# Mutating a minibinder against FlgN

The target is the flagellar protein FlgN from Thermodesulfobacteriota.

Target sequence: MTSVDELLRRTVEQYRELLEIFTSLEGPLARGERELIEERVAAMEACQAEVRELDAALMAQVTRQGLPTHLLPLGREYRELLEQAAECNQALLERARVHQALVAAELAELKGNQTALAGYRLPEESRGRGLSGSY

Starting binder sequence: DEERLLEKMRKIEEAIEKISEALEEVEEAADDDDDDDDDDEEIRRRLRRNLFFLLLILQLELNQERFEYPKNIFERAARRRRRR

The two are predicted to dock like this:
């Protein structure tokens, strides 16, 4: 990493890209489009890895020398982008939690049906063998 | 508080590894086994979706913690303007 000017500009640019990726996830996540979600998540992970490196370098340099006055407007944009990213991320998280809860309930119901049939058979064989006092 | 944040992030990263591993195992089993009946395939499909959303949740939770760390540091350092 070179100057704080360059670090801040690059970091801001990467956060803008991250926000674009977050925005691109909203539709597919609402519709449950797995392949498109996977593509966007891979892009998110790659972008976030770069953001993390730039943030670390930027924070180290700003901690040592502060932020020059001519960069204060860009610093405000950085703060705003962080806030926007956190807000978008929280909205995606809430949506993902709804989807996961629905799928988990469906899975538990399907497994419960299979387990009831297997449990009718299992007490003859595997429950006596498989339990290790886990109650 | 920075120590608690970093520990929380480490735990999330550990869970991500575990869920990623489980998802790979489920996907490998689907590729190798083509004599599953319809009921087993339905359960496997739901399991893949469940693990996928769990992984996504964990990645988004990690992001949330990651945003708090630089936000706090940058505001503190920017208020100083210069350090010696």
């Amino acid at each position: 990493m070179t100057s704080v000017d360059e670090l801040l500009r690059r970091t801001v640019e990467q956060y803008r890209e991250l926000l674009e990726i977050f925005t691109s996830l909203e539709g597919p996540l609402a519709r449950g489009e797995r392949e498109l979600i996977e593509e966007r998540v891979a892009a998110m992970e790659a972008c976030q890895a770069e953001v993390r490196e730039l943030d670390a370098a930027l924070m180290a340099q700003v901690t040592r020398q502060g932020l020059p006055t001519h960069l204060l407007p860009l610093g405000r944009e950085y703060r705003e982008l962080l806030e926007q990213a956190a807000e978008c991320n929280q909205a995606l998280l809430e949506r993902a939690r709804v989807h996961q809860a629905l799928v988990a309930a469906e899975l538990a119901e399907l497994k419960g049906n299979q387990t009831a049939l297997a449990g009718y058979r299992l007490p003859e064989e595997s429950r006596g063998r498989g339990l290790s006092g886990s109650y | 508080d920075e120590e608690r944040l970093l520990e929380k992030m480490r735990k999330i990263e550990e869970a991500i590894e575990k869920i990623s591993e489980a998802l790979e195992e489920v996907e490998e089993a689907a590729d190798d086994d083509d004599d599953d009946d319809d009921d087993d395939e339905e359960i496997r499909r739901r399991l893949r979706r469940n693990l996928f959303f769990l992984l996504l949740i964990l990645q988004l939770e990690l992001n949330q913690e990651r945003f708090e760390y630089p936000k706090n540091i940058f505001e503190r350092a920017a208020r100083r303007r210069r350090r010696r």

All structures and outcomes here are computed predictions, and none has been tested in the laboratory.

## Phe53Tyr

The binder's Phe53 rests against the target's His99, Gln100 and Val103. What does adding a hydroxyl do? Computed binding stays about level with the baseline, the best design so far. Tyrosine keeps the same partners, probably because the ring is preserved.

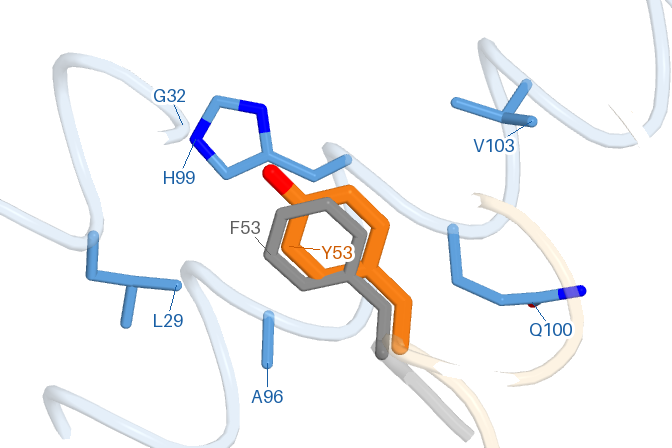
Phe53Tyr near the target's His99, Gln100 and Val103, with the old side chain gray, the new one orange and target residues blue. Throughout, dashed lines are the polar contacts of just the one model drawn; the text follows the consensus of the predictions, so the two can differ.

## Phe74Val

The binder's Phe74 spans the target's Met59, Val62, Gly75, Tyr78 and Arg79. How does a smaller side chain fare? It is predicted to be harmless. Valine reaches only Tyr78 and Arg79, so the ring's wider coverage appears dispensable.

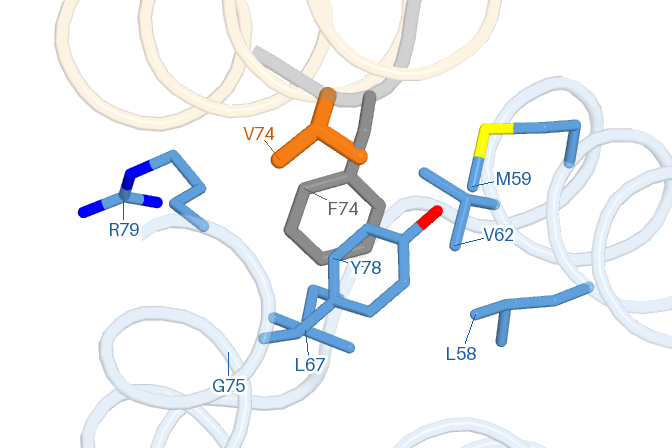
Phe74Val beside the target's Met59, Val62, Tyr78 and Arg79.

## Phe74His and Arg83Lys

What if that binder ring becomes polar, while the loop residue Arg83, which has no steady target contact, becomes lysine? The design roughly ties with the baseline in the prediction. The pose shifts, His74 touches only the target's Met59, and Lys83 stays free. This patch seems undemanding.

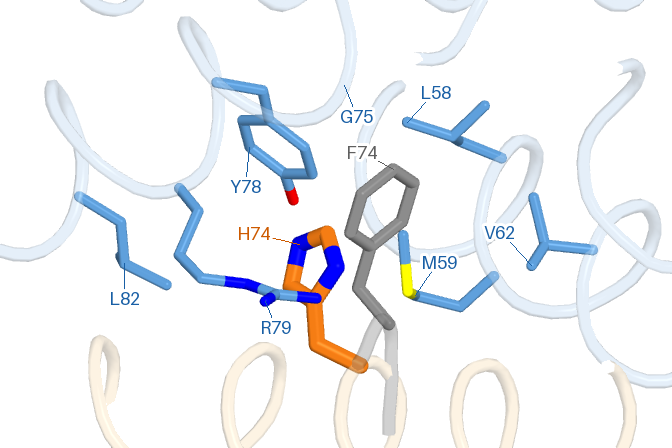
Phe74His with the target's Met59, Val62 and Tyr78.

## Ile57Phe and Ile73Glu

The binder's Ile57 nestles among the target's Leu93, Ala96, Arg97 and Gln100, while its Ile73 touches the target's Met59. What follows from enlarging one and charging the other? Computed binding goes down sharply, and the baseline stays.

Both new residues keep their partners, but the pose shifts. The binder's Arg46 and Leu47 leave the target's Leu107, and its Asn50 trades a hydrogen bond to the target's Gln100 for one to Glu106. The ring may be too bulky, or the carboxylate may suit methionine poorly; this pair cannot tell us which.

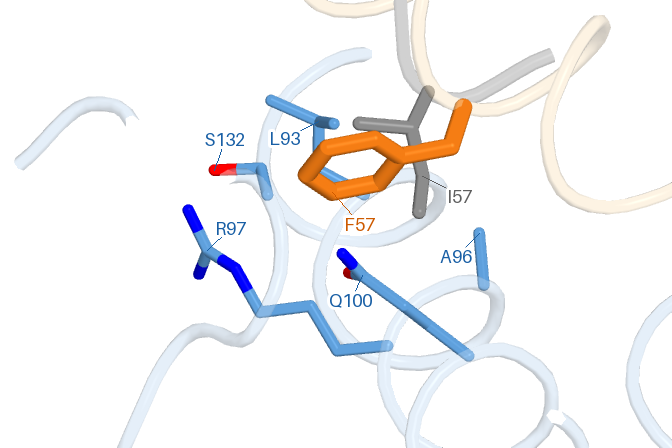
Ile57Phe among the target's Leu93, Ala96, Arg97 and Gln100.

## Glu27His and Arg82Ala

On the binder's first helix, Glu27 forms a salt bridge with the target's Arg34, while the binder's loop residue Arg82 has no regular partner. Does replacing them matter? The pair is predicted to be harmless. Neither new residue holds a contact, but the binder's Glu25 pairs with the target's Lys111, perhaps offsetting the lost bridge.

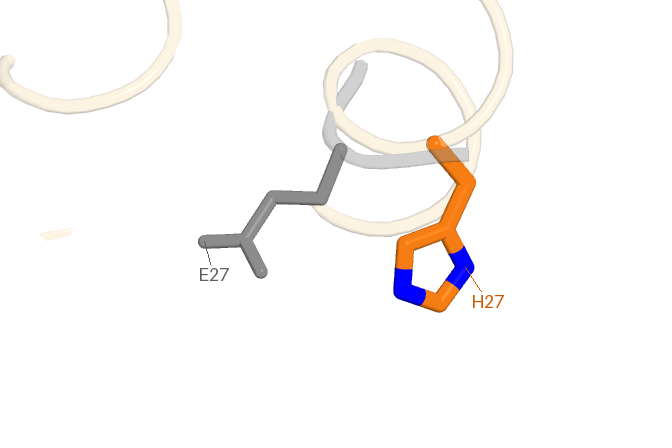
Glu27His, with the old binder laid onto the new pose and no target residue near enough to draw.

## Arg48Asp and Leu60Ile

The binder's Arg48 sits near a like charge, the target's Arg34. Its Leu60 lies against the target's Met44, Asn89, Leu92 and Leu93, with a backbone hydrogen bond to Asn89. How does a charge reversal combine with a change in branching? The design comes out far behind in the prediction and is dropped.

Asp48 gains a salt bridge to Arg34, and Ile60 keeps every partner but Met44. Isoleucine branches closer to the backbone and may fit less well, while aspartate may weaken the binder's helix. Neither mutation is tested alone.

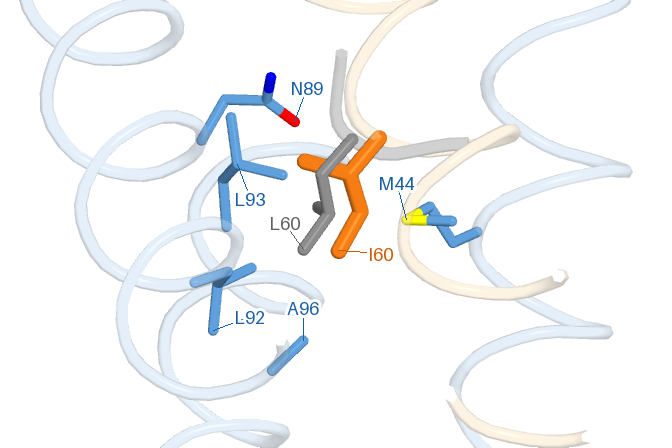
Leu60Ile against the target's Met44, Asn89, Leu92 and Leu93.

## Phe74Met and Glu75Phe

Next to the binder's Phe74, with its broad patch around the target's Tyr78, Glu75 makes a salt bridge to the target's Arg79. What happens with a flexible chain at the first position and a ring at the second? Predicted binding hardly moves. Met74 covers the target's Met59, Val62 and Tyr78, and Phe75 leans on Arg79, suggesting that the bridge is optional.

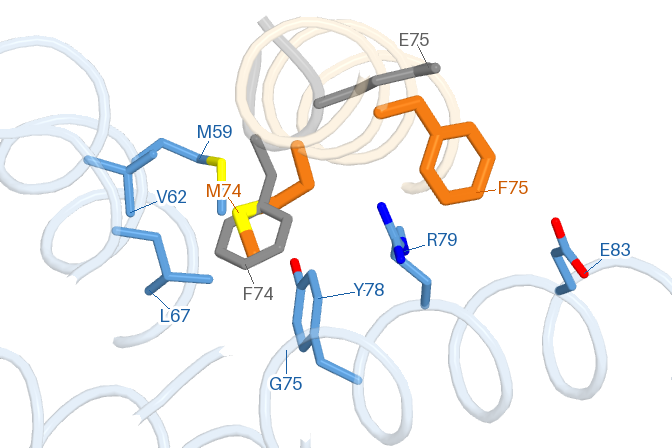
Phe74Met and Glu75Phe near the target's Met59, Val62, Tyr78 and Arg79.

## Asn63Asp and Arg84Lys

The binder's Asn63 hydrogen-bonds to the target's Gln48 and Asn89, whereas its terminal Arg84 has no lasting contact. What do an acid and a lysine bring? The design is about equal by the score. Asp63 keeps Gln48 but exchanges the Asn89 bond for a salt bridge to the target's Arg52, plausibly an even trade. Lys84 remains unengaged.

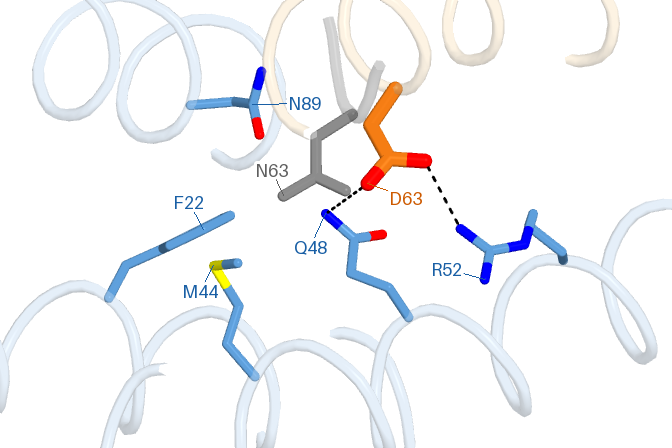
Asn63Asp with the target's Gln48, Arg52 and Asn89.

## Leu47Glu

The binder's Leu47 lies against the target's Leu107. What does a charge do at this hydrophobic contact? The mutation is predicted to be helpful, and this design becomes the baseline.

Glu47 still touches Leu107 and adds a salt bridge to the target's Lys111. Its methylene groups probably preserve the packing while its carboxylate reaches the lysine.

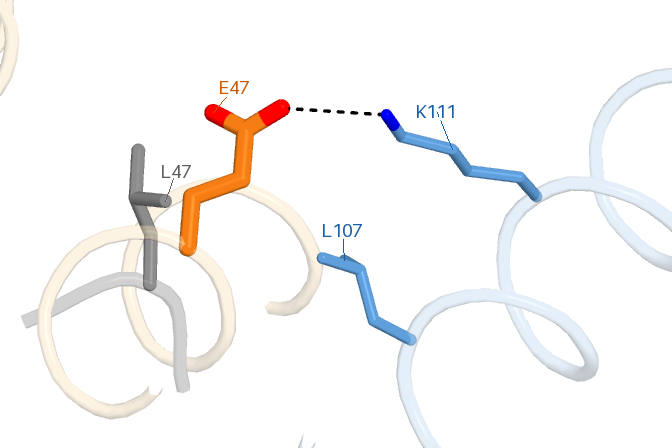
Leu47Glu beside the target's Leu107 and Lys111.

## Glu68Gln and Pro70Ala

The binder's Glu68 has no steady partner, and its Pro70 touches the target's Asp55, Met59 and Leu82. What comes of removing a charge and a proline? The design comes out ahead of the Leu47Glu baseline in the prediction, so both mutations carry forward as well.

Gln68 stays free and Ala70 touches only Leu82, so contacts at these positions do not explain the gain. Proline lacks the backbone NH that a helix uses for hydrogen bonding, and alanine may steady the binder's second helix. The glutamine could also contribute.

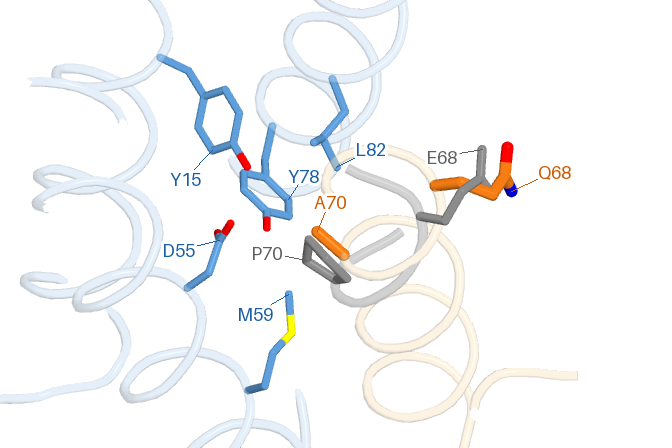
Pro70Ala and Glu68Gln, with the target's Asp55, Met59 and Leu82.

## Asp39Leu and Asp40Glu

In this baseline, neither of these binder aspartates holds on to the target. Do larger side chains make a difference? Computed binding is essentially unchanged. Leu39 reaches the target's Leu110 and Gln114, and Glu40 grazes Gln114. The binder's Lys71 loses a salt bridge to the target's Glu83, which may cancel any benefit.

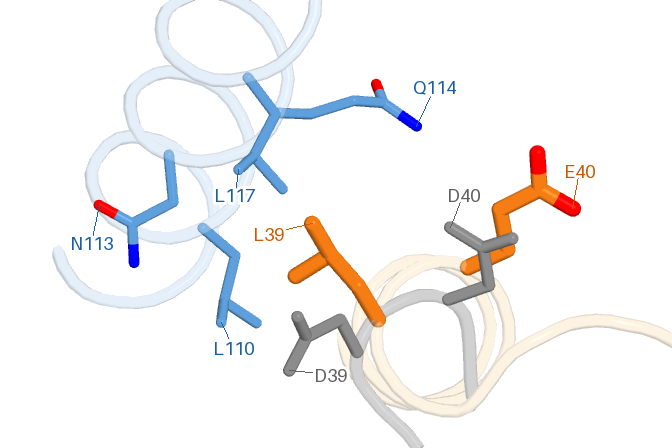
Asp39Leu and Asp40Glu near the target's Leu110 and Gln114.

## Arg44Leu and Leu54Gln

The binder's Arg44 has no regular target contact, while its Leu54 rests on the target's Gln100. What if one turns hydrophobic and the other polar? The design draws level with the baseline in the prediction. Leu44 finds no partner and Gln54 stays on Gln100, a polar neighbor that apparently accepts either chemistry.

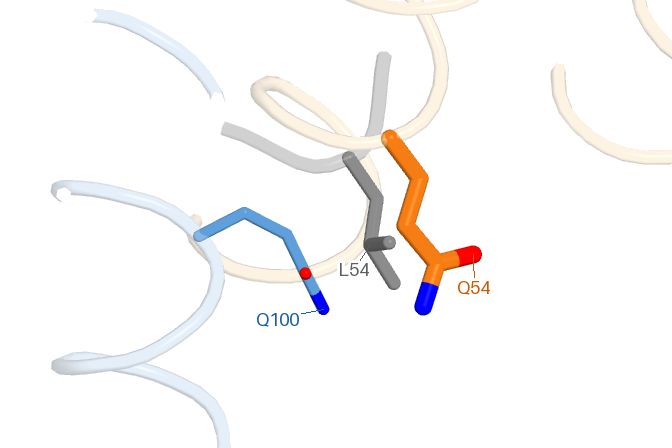
Leu54Gln next to the target's Gln100.

## Phe52Asp and Glu61Asp

The binder's Phe52 covers the target's Arg34, Ile37 and Glu38. Its Glu61 touches the target's Leu93 and forms a salt bridge with Arg97. How do short acids fare at both sites? Together they are predicted to be harmless. Asp61 keeps both interactions while Asp52 loses contact, suggesting that the ring contributes little or that small gains elsewhere compensate.

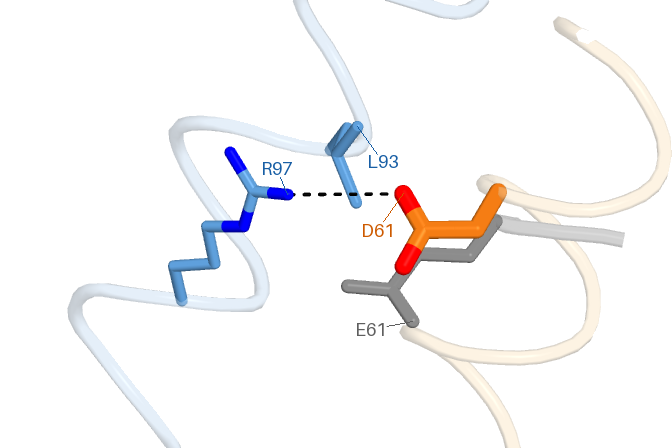
Glu61Asp with the target's Leu93 and Arg97.

## Asp40Glu

What does lengthening the binder's unengaged Asp40 do on its own? The result is comparable to the baseline by the score. Glu40 only brushes the target's Gln114, probably too lightly to matter.

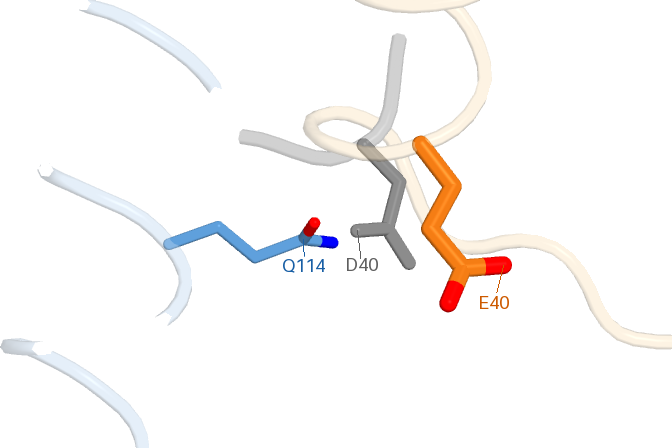
Asp40Glu near the target's Gln114.

## Phe53Tyr on the current baseline

The binder's Phe53 now touches only the target's His99 and Gln100. How does tyrosine behave in this setting? Computed binding again holds steady. Tyr53 reaches the target's Val103 as the binder's Arg46 lets go of it, so packing seems merely redistributed.

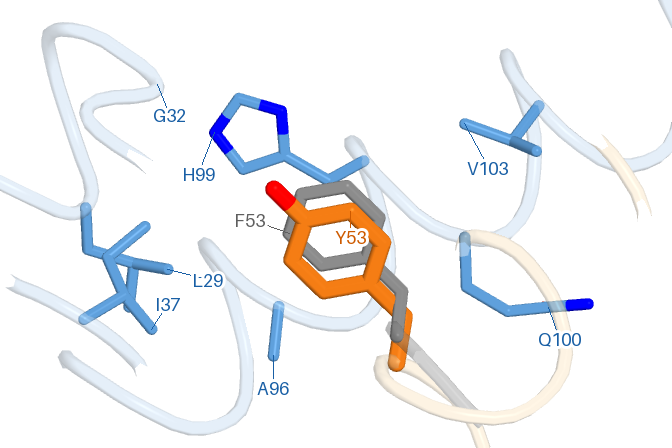
Phe53Tyr beside the target's His99, Gln100 and Val103.

## Asn50Tyr and Phe53Tyr

The binder's Asn50 hydrogen-bonds to the target's Gln100, which its Phe53 touches along with His99. What does tyrosine at both positions do? The design is neither ahead nor behind in the prediction. Tyr50 lies against the target's Gln100 and Ala104, perhaps making up for the lost hydrogen bond, and Tyr53 again adds Val103.

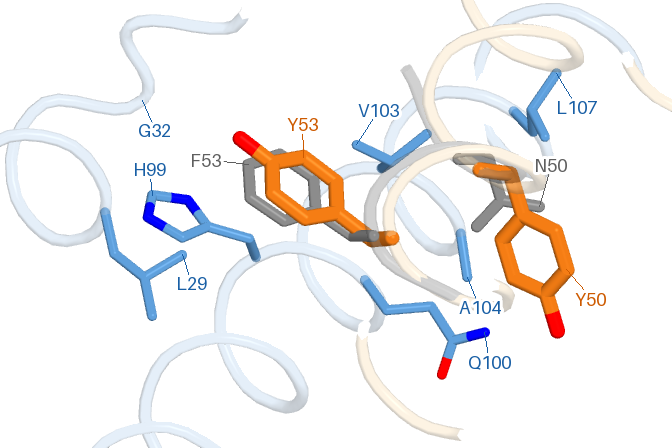
Asn50Tyr and Phe53Tyr near the target's His99, Gln100, Val103 and Ala104.

## The resulting design

The best design overall carries Leu47Glu, Glu68Gln and Pro70Ala. It is superior to the start by the score, and its interface is predicted with confidence.

Final binder sequence: DEERLLEKMRKIEEAIEKISEALEEVEEAADDDDDDDDDDEEIRRRERRNLFFLLLILQLELNQERFQYAKNIFERAARRRRRR

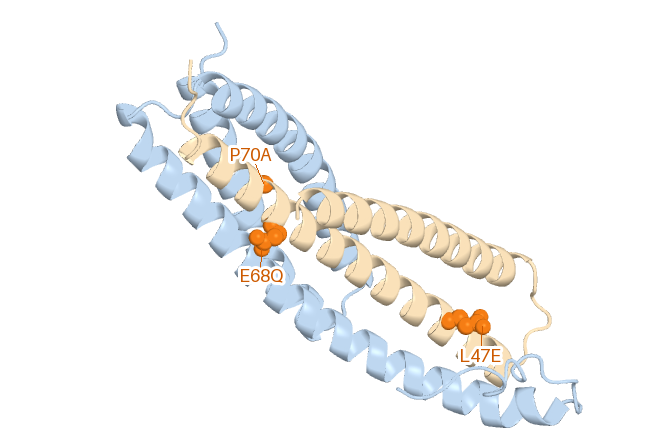
The final complex, with the target pale blue, the binder pale orange and the mutated side chains as orange spheres.

## What the predictions favor against FlgN

The binder's second helix carries nearly all of the modelled interface. The predictions favor keeping its aliphatic Ile57 and Leu60 against the target's surface around Leu92, Leu93 and Ala96. The binder's Phe67 sits among the target's Tyr15, Leu18, Phe22, Leu82 and Ala85, and its Gln64 hydrogen-bonds to the target's Asn89 and Gln90. Both look important, although neither is mutated here.

At binder position 47, the predictions favor glutamate, which can lie along the target's Leu107 and pair with Lys111. They also favor alanine over proline at binder position 70, in combination with glutamine at 68.

Other binder positions appear permissive: 53 accepts either phenylalanine or tyrosine, 61 either acid, and 74 a range of sizes and polarities. Extra contact near the target's Gln114 brings no clear predicted gain.

The combinations to avoid are Ile57Phe with Ile73Glu, and Arg48Asp with Leu60Ile. Each alters a central aliphatic residue, though the accompanying mutation may be responsible. The second also shows that a new salt bridge does not guarantee better predicted binding.